# A helical minibinder against a bacterial carrier domain

## The target surface

The binder covers a largely helical face of a bacterial carrier domain-containing protein. A hydrophobic patch occupies the middle of this face, with polar and acidic residues at either end.

Target sequence: MEELLEILNEVKPGVDFANDTDLVGHGILDSITMVTLVLELNDAFDIEITPVDIVPENFKTVQTIYDMIQRLSDD

Starting binder sequence: SRKMVIRAIIFVLELAKAVVKEMGMEENDEEFIKELKDLLKRYVKKLKKKNPGDEEFFKQLEDALEEALDLLDEVSLDTVIEILKKKAQ

Backbone model:
């Protein structure tokens, strides 16, 4: 969890990610930021987030992003 | 190989296409394309860092990057992906 928050703050500094209830709906994650985030997450966690994983439900909150990371790591 | 390098670039472009669909942005937005090109340059730099001293890999990666950047200036993201996929067959 701390590693995810560190990556999020590198991608978009100055955001209180842990307390945001809708990162996508609030415009926190824009298009280029999301692509950058996916590439950084794949590298940091040694996982493969693919285009099919890019849906609002997976990126809504830090917890749902973390749940996706754990699910892809268990494969 | 050259095919694997081209596929790495295609992967980034496919991610961008999926994100645009999710965010509702048009693929031909000039500002988006400009930012996507900058992202590809950073991604290539990162791939080079992961493969230090592999000059053939660097050359193939720079060639593929230059082609992708040129295509993004001339045609849609969908067309760039289609062209690159044919080269990766």
């Amino acid at each position: 969890m701390e590693e995810l928050l560190e990556i999020l703050n590198e991608v978009k500094p100055g955001v209180d990610f842990a307390n945001d209830t809708d990162l996508v709906g609030h415009g926190i994650l824009d298009s280029i930021t999301m692509v950058t985030l996916v590439l950084e997450l794949n590298d940091a966690f040694d996982i493969e987030i693919t285009p099919v994983d890019i849906v609002p439900e997976n990126f809504k909150t830090v917890q749902t992003i973390y749940d996706m990371i754990q699910r892809l790591s268990d494969d | 190989s050259r095919k694997m390098v081209i596929r790495a670039i295609i992967f980034v472009l496919e991610l961008a296409k999926a994100v645009v669909k999710e965010m509702g942005m048009e693929e031909n937005d000039e500002e988006f394309i400009k930012e996507l090109k900058d992202l590809l340059k950073r991604y290539v730099k990162k791939l080079k860092k992961k493969n230090p001293g592999d000059e053939e890999f660097f050359k193939q990666l720079e060639d593929a990057l230059e082609e992708a950047l040129d295509l993004l200036d001339e045609v849609s993201l969908d067309t760039v992906i289609e062209i690159l996929k044919k080269k990766a067959q």

Helix 1 of the 89-residue binder lies across target M34, V35, V38, L39, P51 and I54. Helix 2 runs from target I32 to E40 and D43, and the loop between the helices meets target S31.

All structures and binding effects here are computed estimates that await experimental confirmation. Each variant adds several binder mutations to the working design, the best so far, and is compared with it, so no outcome isolates a single mutation.

## Helix 1 and the hydrophobic patch

In terms of binding the target, F11Y+A18L+F32Y presumably makes the binder inferior to the starting design. Binder Y11 adds hydrogen bonds to target N42 and the I49 backbone, and L18 keeps the alanine's partners. However, binder L15 exchanges target T50 and P51 for V35, and Y32 leaves target S31. The disturbed packing may outweigh the new bonds.

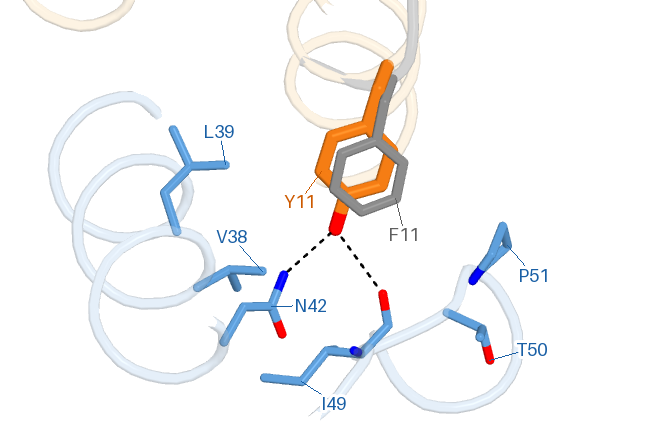
F11Y beside target N42 and I49, with the old side chain in gray, the new one in orange and target residues in blue. Here and below, any dashes link polar atoms that lie close in one sampled model; the text follows the consensus of the predictions, so the two can differ.

For the V12R+L15M+M23W variant, binding probably deteriorates sharply. Binder R12 brings a charge next to hydrophobic target L39, which loses contact with binder positions 11, 15 and 43 while gaining binder L39. The bulky W23 reaches target P56, apparently without compensating. The starting design is retained.

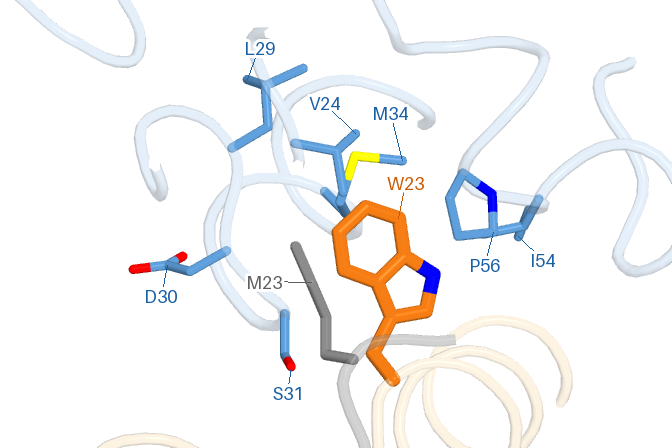
M23W with target V24, M34 and P56.

## The polar ends of the site

If V19A+M25E+E35R is tested, it should come out ahead of the working design. Binder A19 gives up target V35 and I54, while binder L15 gains V35. In the loop, E25 replaces simple packing with hydrogen bonds to target S31, including its backbone. On helix 2, R35 forms a salt bridge with target D30, an acid that the former glutamate could not pair with. All three mutations are carried forward.

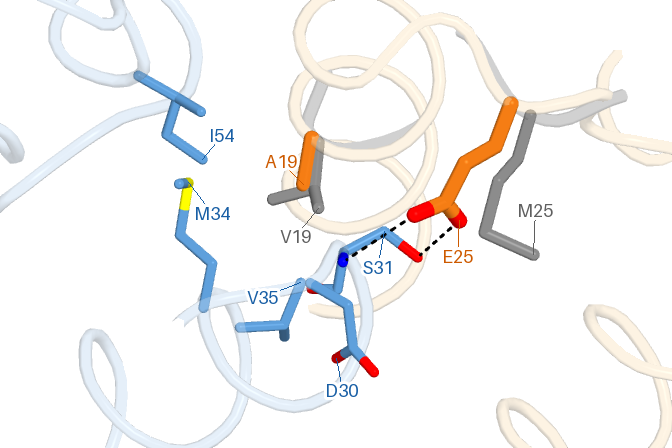
V19A and M25E with target D30, S31, M34 and V35.

The F11Y+E22A+E30P variant is predicted to gain affinity and becomes the working design. Binder Y11 trades packing on target L39 for contact with E48 and hydrogen bonds to N42 and the I49 backbone, which phenylalanine has no hydroxyl to make. Binder A22 removes a charge beside target I54 and adds contact with P56, while P30 makes no lasting contact. F11Y has now appeared in both a loss and a gain, so its context evidently matters.

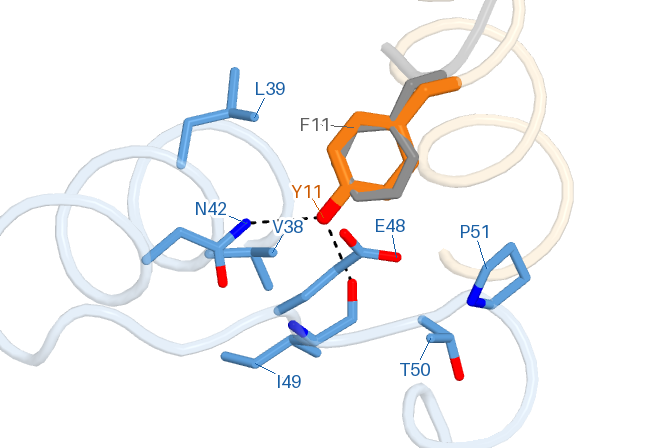
F11Y with target N42, E48 and I49.

Modelled binding by the Y11H+A22S+R35P variant trails that of the working design by a wide margin. The shorter binder H11 loses the tyrosine's hydrogen bonds, and polar S22 only grazes target I54, V55 and P56. Binder P35 gives up the salt bridge to target D30 and may also distort helix 2.

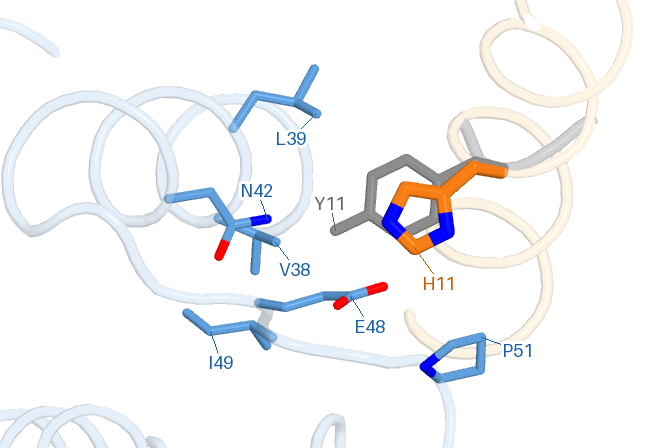
Y11H with target N42, E48 and I49.

The binder with V20A+E25N+K46L is expected to underperform the working design. Binder position 20 is marginal to the interface with either residue. Binder N25 still hydrogen-bonds to target S31 but no longer to its backbone, and L46 cannot replace the lysine's salt bridge to target E40. These polar losses are the likely cost.

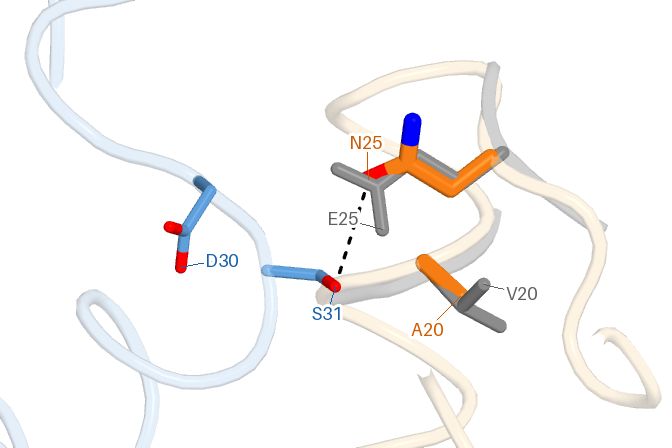
E25N and V20A near target D30 and S31.

## Side chains facing target S31, I32 and M34

In terms of binding, A19I+F32L+L36V presumably leaves the binder far inferior to the working design. Binder I19 reaches target V35 and I54, but binder L15 loses V35 and E25 loses its bond to the target S31 backbone. On helix 2, L32 leaves target S31 and V36 barely reaches I32. Added bulk at position 19 may displace its neighbours from the target.

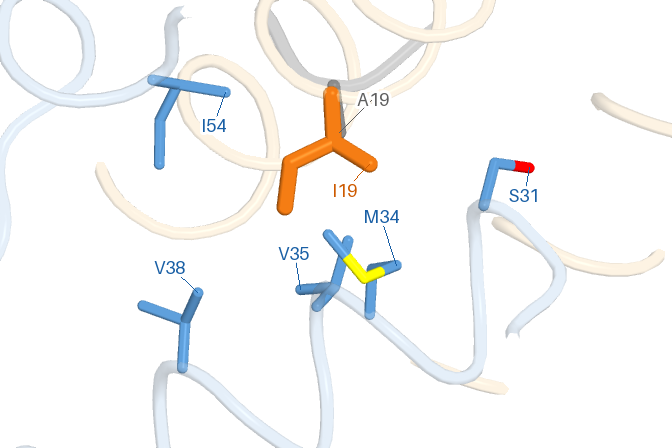
A19I with target S31, M34, V35 and I54.

For the Y11V+L15S+A19L variant, binding probably deteriorates severely. Binder V11 has no stable contact, and the small, polar S15 keeps only target I54 from the leucine's broad hydrophobic footprint. Although L19 gains target I54, binder A18 loses both P51 and I54, suggesting that helix 1 is poorly seated.

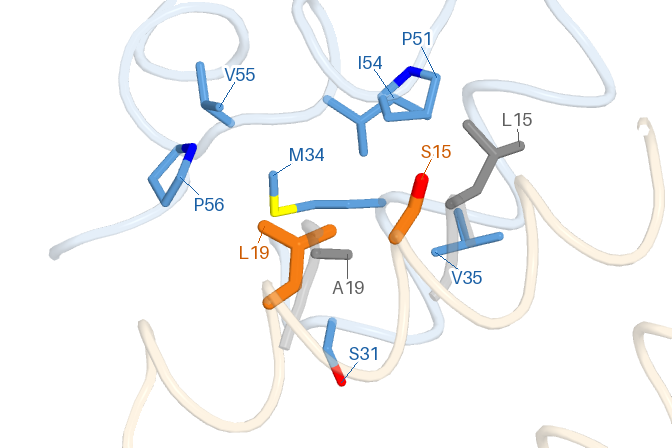
L15S and A19L with target M34, V35, P51 and I54.

If M23A+F32H+D54N is tested, it should finish ahead of the working design, which it replaces. Binder A23 largely relinquishes the methionine's contacts with target V24, D30, S31 and M34. Meanwhile binder V20 gains target S31 and A22 gains M34 and V55, as though the smaller residue lets the helix end settle closer. Binder H32 hydrogen-bonds to target S31 and still packs against I32. Binder N54 makes no steady contact, though it removes a negative charge from a binder facing an acidic target.

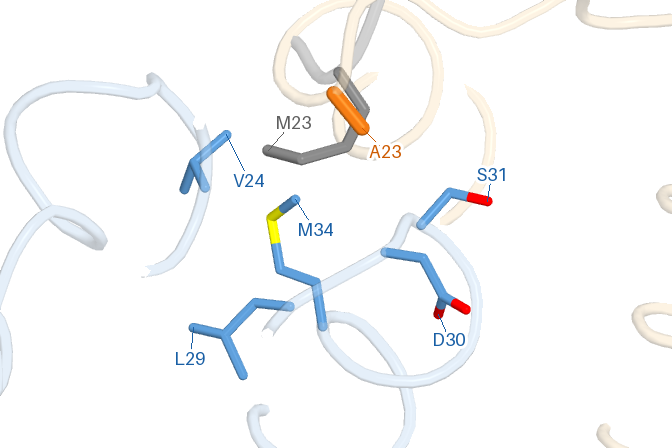
M23A with target V24, D30, S31 and M34.

## The rim of the interface

The V20A+E26D+Y43F variant is predicted to keep roughly the affinity of the working design and is not adopted. Binder A20 and F43 only brush target S31 and L39, respectively, and position 26 stays off the interface. The weakened contacts appear to contribute little.

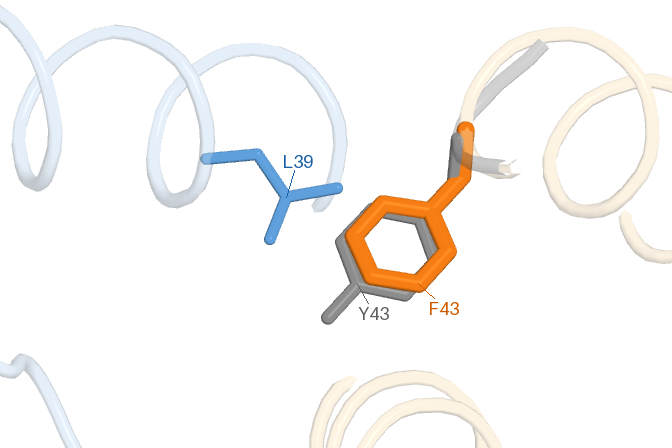
Y43F beside target L39.

Computed binding by the K17H+V20A+H32F variant resembles that of the working design, which stays in place. Binder position 17 has no steady contact, and A20 again loosens from target S31. Binder F32 packs against target S31 and I32 without the histidine's hydrogen bond, suggesting that this bond is dispensable.

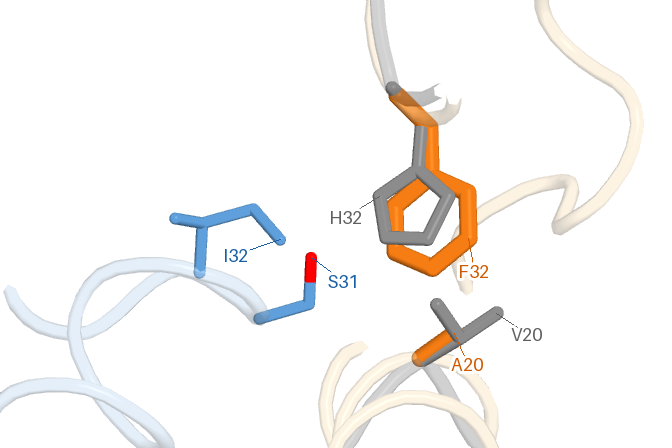
H32F and V20A with target S31 and I32.

The binder with Y11P+V20I+R42A is expected to fall far short of the working design. Binder P11 loses the hydrogen bonds to target N42 and I49 and may kink helix 1. Binder V12 and H32 also lose their contacts. The other changes look milder, as I20 retains target S31 and the replaced R42 only grazed target T36.

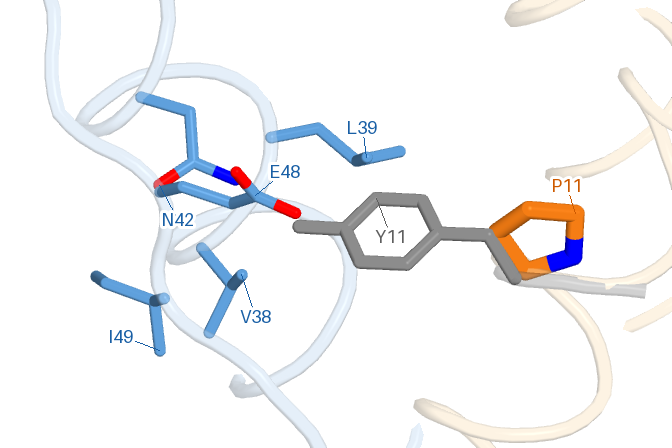
Y11P with target L39, N42 and I49.

In terms of binding, V12K+R35L+K46R presumably makes the binder much weaker than the working design. Charged binder K12 abandons target L39, and L35 cannot pair with target D30. Binder R46 keeps the salt bridge to target E40 but not to D43. Binder L36 and L39 also come away from target I32, so both charge pairing and hydrophobic packing suffer.

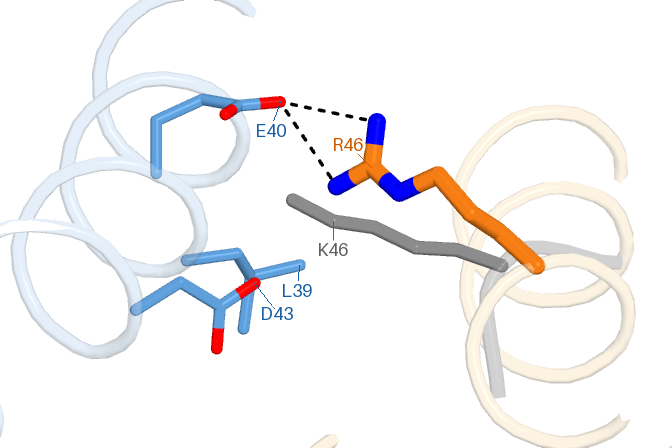
K46R with target E40 and D43.

## The helix ends and connecting loop

For the A19M+V20M+K46R variant, binding probably worsens greatly. Binder M19 extends to target I54 and F59, and M20 to I32, but binder A22 loses target M34, I54 and V55. Binder R46 now pairs with target D43 alone. As with isoleucine and leucine, a large residue at position 19 gains contacts while neighbours lose theirs, which suggests crowding.

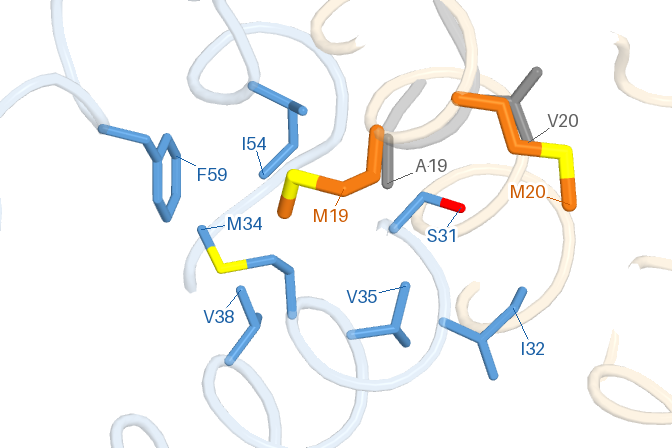
A19M and V20M with target S31, I32, M34, I54 and F59.

If I6L+V20A+H32F is tested, it should come out about level with the working design, so it is not kept. Binder position 6 lies off the interface, A20 only skims target S31, and F32 packs against target S31 and I32. This repeats the earlier tolerance of V20A with H32F.

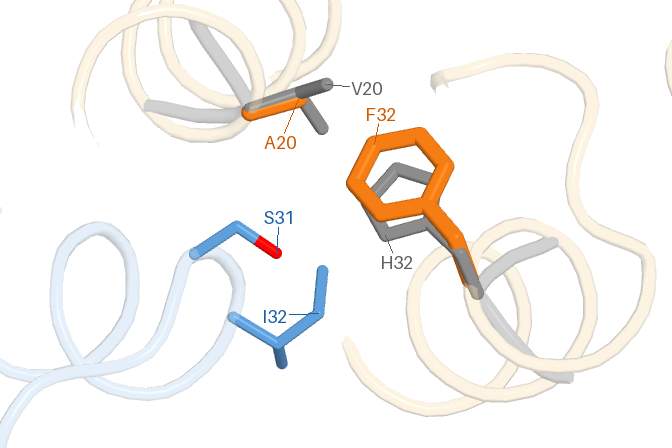
H32F and V20A beside target S31 and I32.

The A23V+E25G+R35Y variant is predicted to lose affinity. Binder V23 packs against target D30, but G25 has no steady contact and forfeits the hydrogen bonds to target S31. Binder Y35 retains target I32 without the salt bridge to D30. Glycine does remove an acid close to target D30, yet any relief of repulsion seems insufficient.

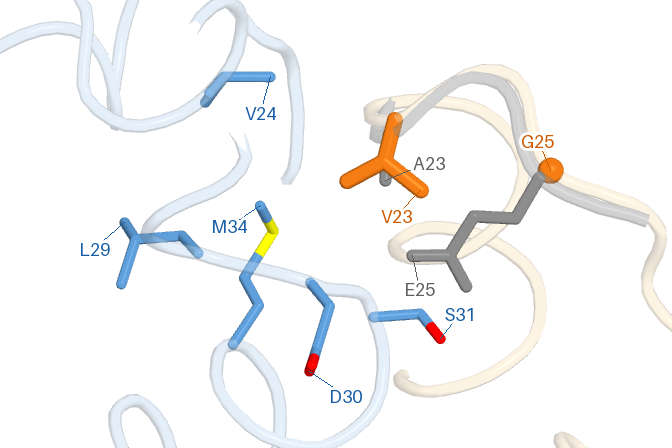
A23V and E25G with target V24, D30 and S31.

Modelled binding by the L15F+E25D+L36P variant trails the working design's by a large margin. No reliable bound arrangement emerges, so contacts cannot explain the result. Plausibly, binder F15 crowds the hydrophobic patch, D25 is too short to serve target S31, or P36 breaks helix 2.

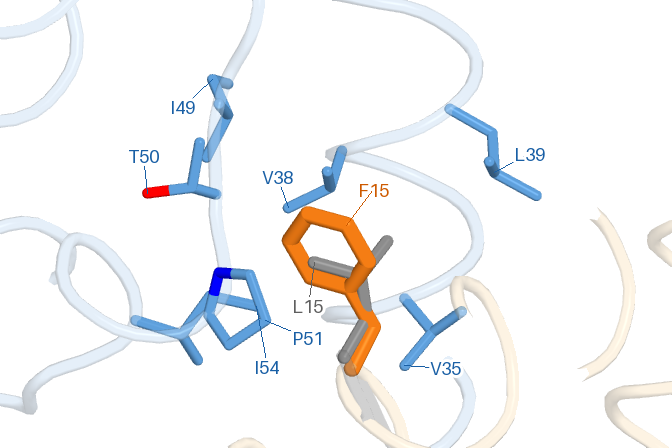
L15F with target V35, V38, P51 and I54.

The binder with E25H+H32Y+Y43L is expected to underperform the working design badly. Binder H25 and Y32 both lose their hydrogen bonds to target S31, and L43 no longer reaches target L39. Binder V20 also leaves S31, so this target serine is largely abandoned.

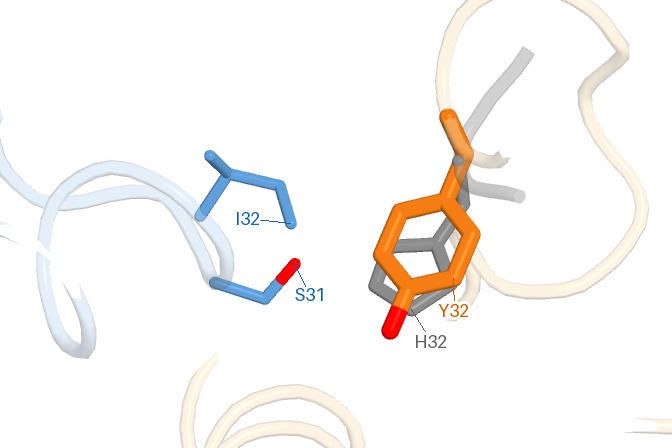
H32Y with target S31 and I32.

## What the target wants from a binder

The best design overall carries F11Y+V19A+E22A+M23A+M25E+E30P+F32H+E35R+D54N. It is predicted to bind far better than the starting design, with a confidently modelled interface.

Final binder sequence: SRKMVIRAIIYVLELAKAAVKAAGEEENDPEHIKRLKDLLKRYVKKLKKKNPGNEEFFKQLEDALEEALDLLDEVSLDTVIEILKKKAQ

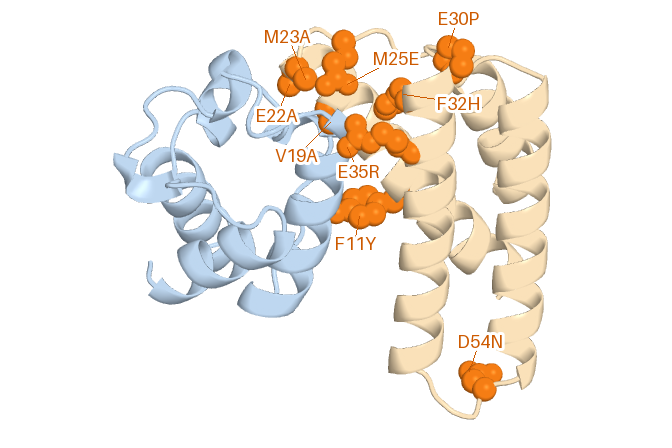
The final complex, with the target in pale blue, the binder in pale orange and side chains that differ from the start as orange spheres.

The predictions favor a hydrophobic centre with small residues beside it. Binder L15 spans target V35, V38, T50, P51 and I54, while V12 covers target L39, and binder L36 and L39 cover target I32. Alanines at binder positions 18, 19, 22 and 23 appear to let helix 1 lie close to the surface.

At the edges, they favor tyrosine at binder position 11 for target N42 and the I49 backbone, and glutamate at 25 for target S31. Binder R35 pairs with target D30, K46 with E40 and D43, and K50 with D43. Binder position 32 accepts histidine or phenylalanine, position 20 valine or alanine, and position 43 tyrosine or phenylalanine.

With the caveat that every mutation is judged in combination, the predictions argue against bulk at binder positions 19 and 23, positive charge at 12, and proline at 11, 35 or 36. They also disfavor replacing L15, E25, R35 or K46, even with chemically similar residues where these were tried.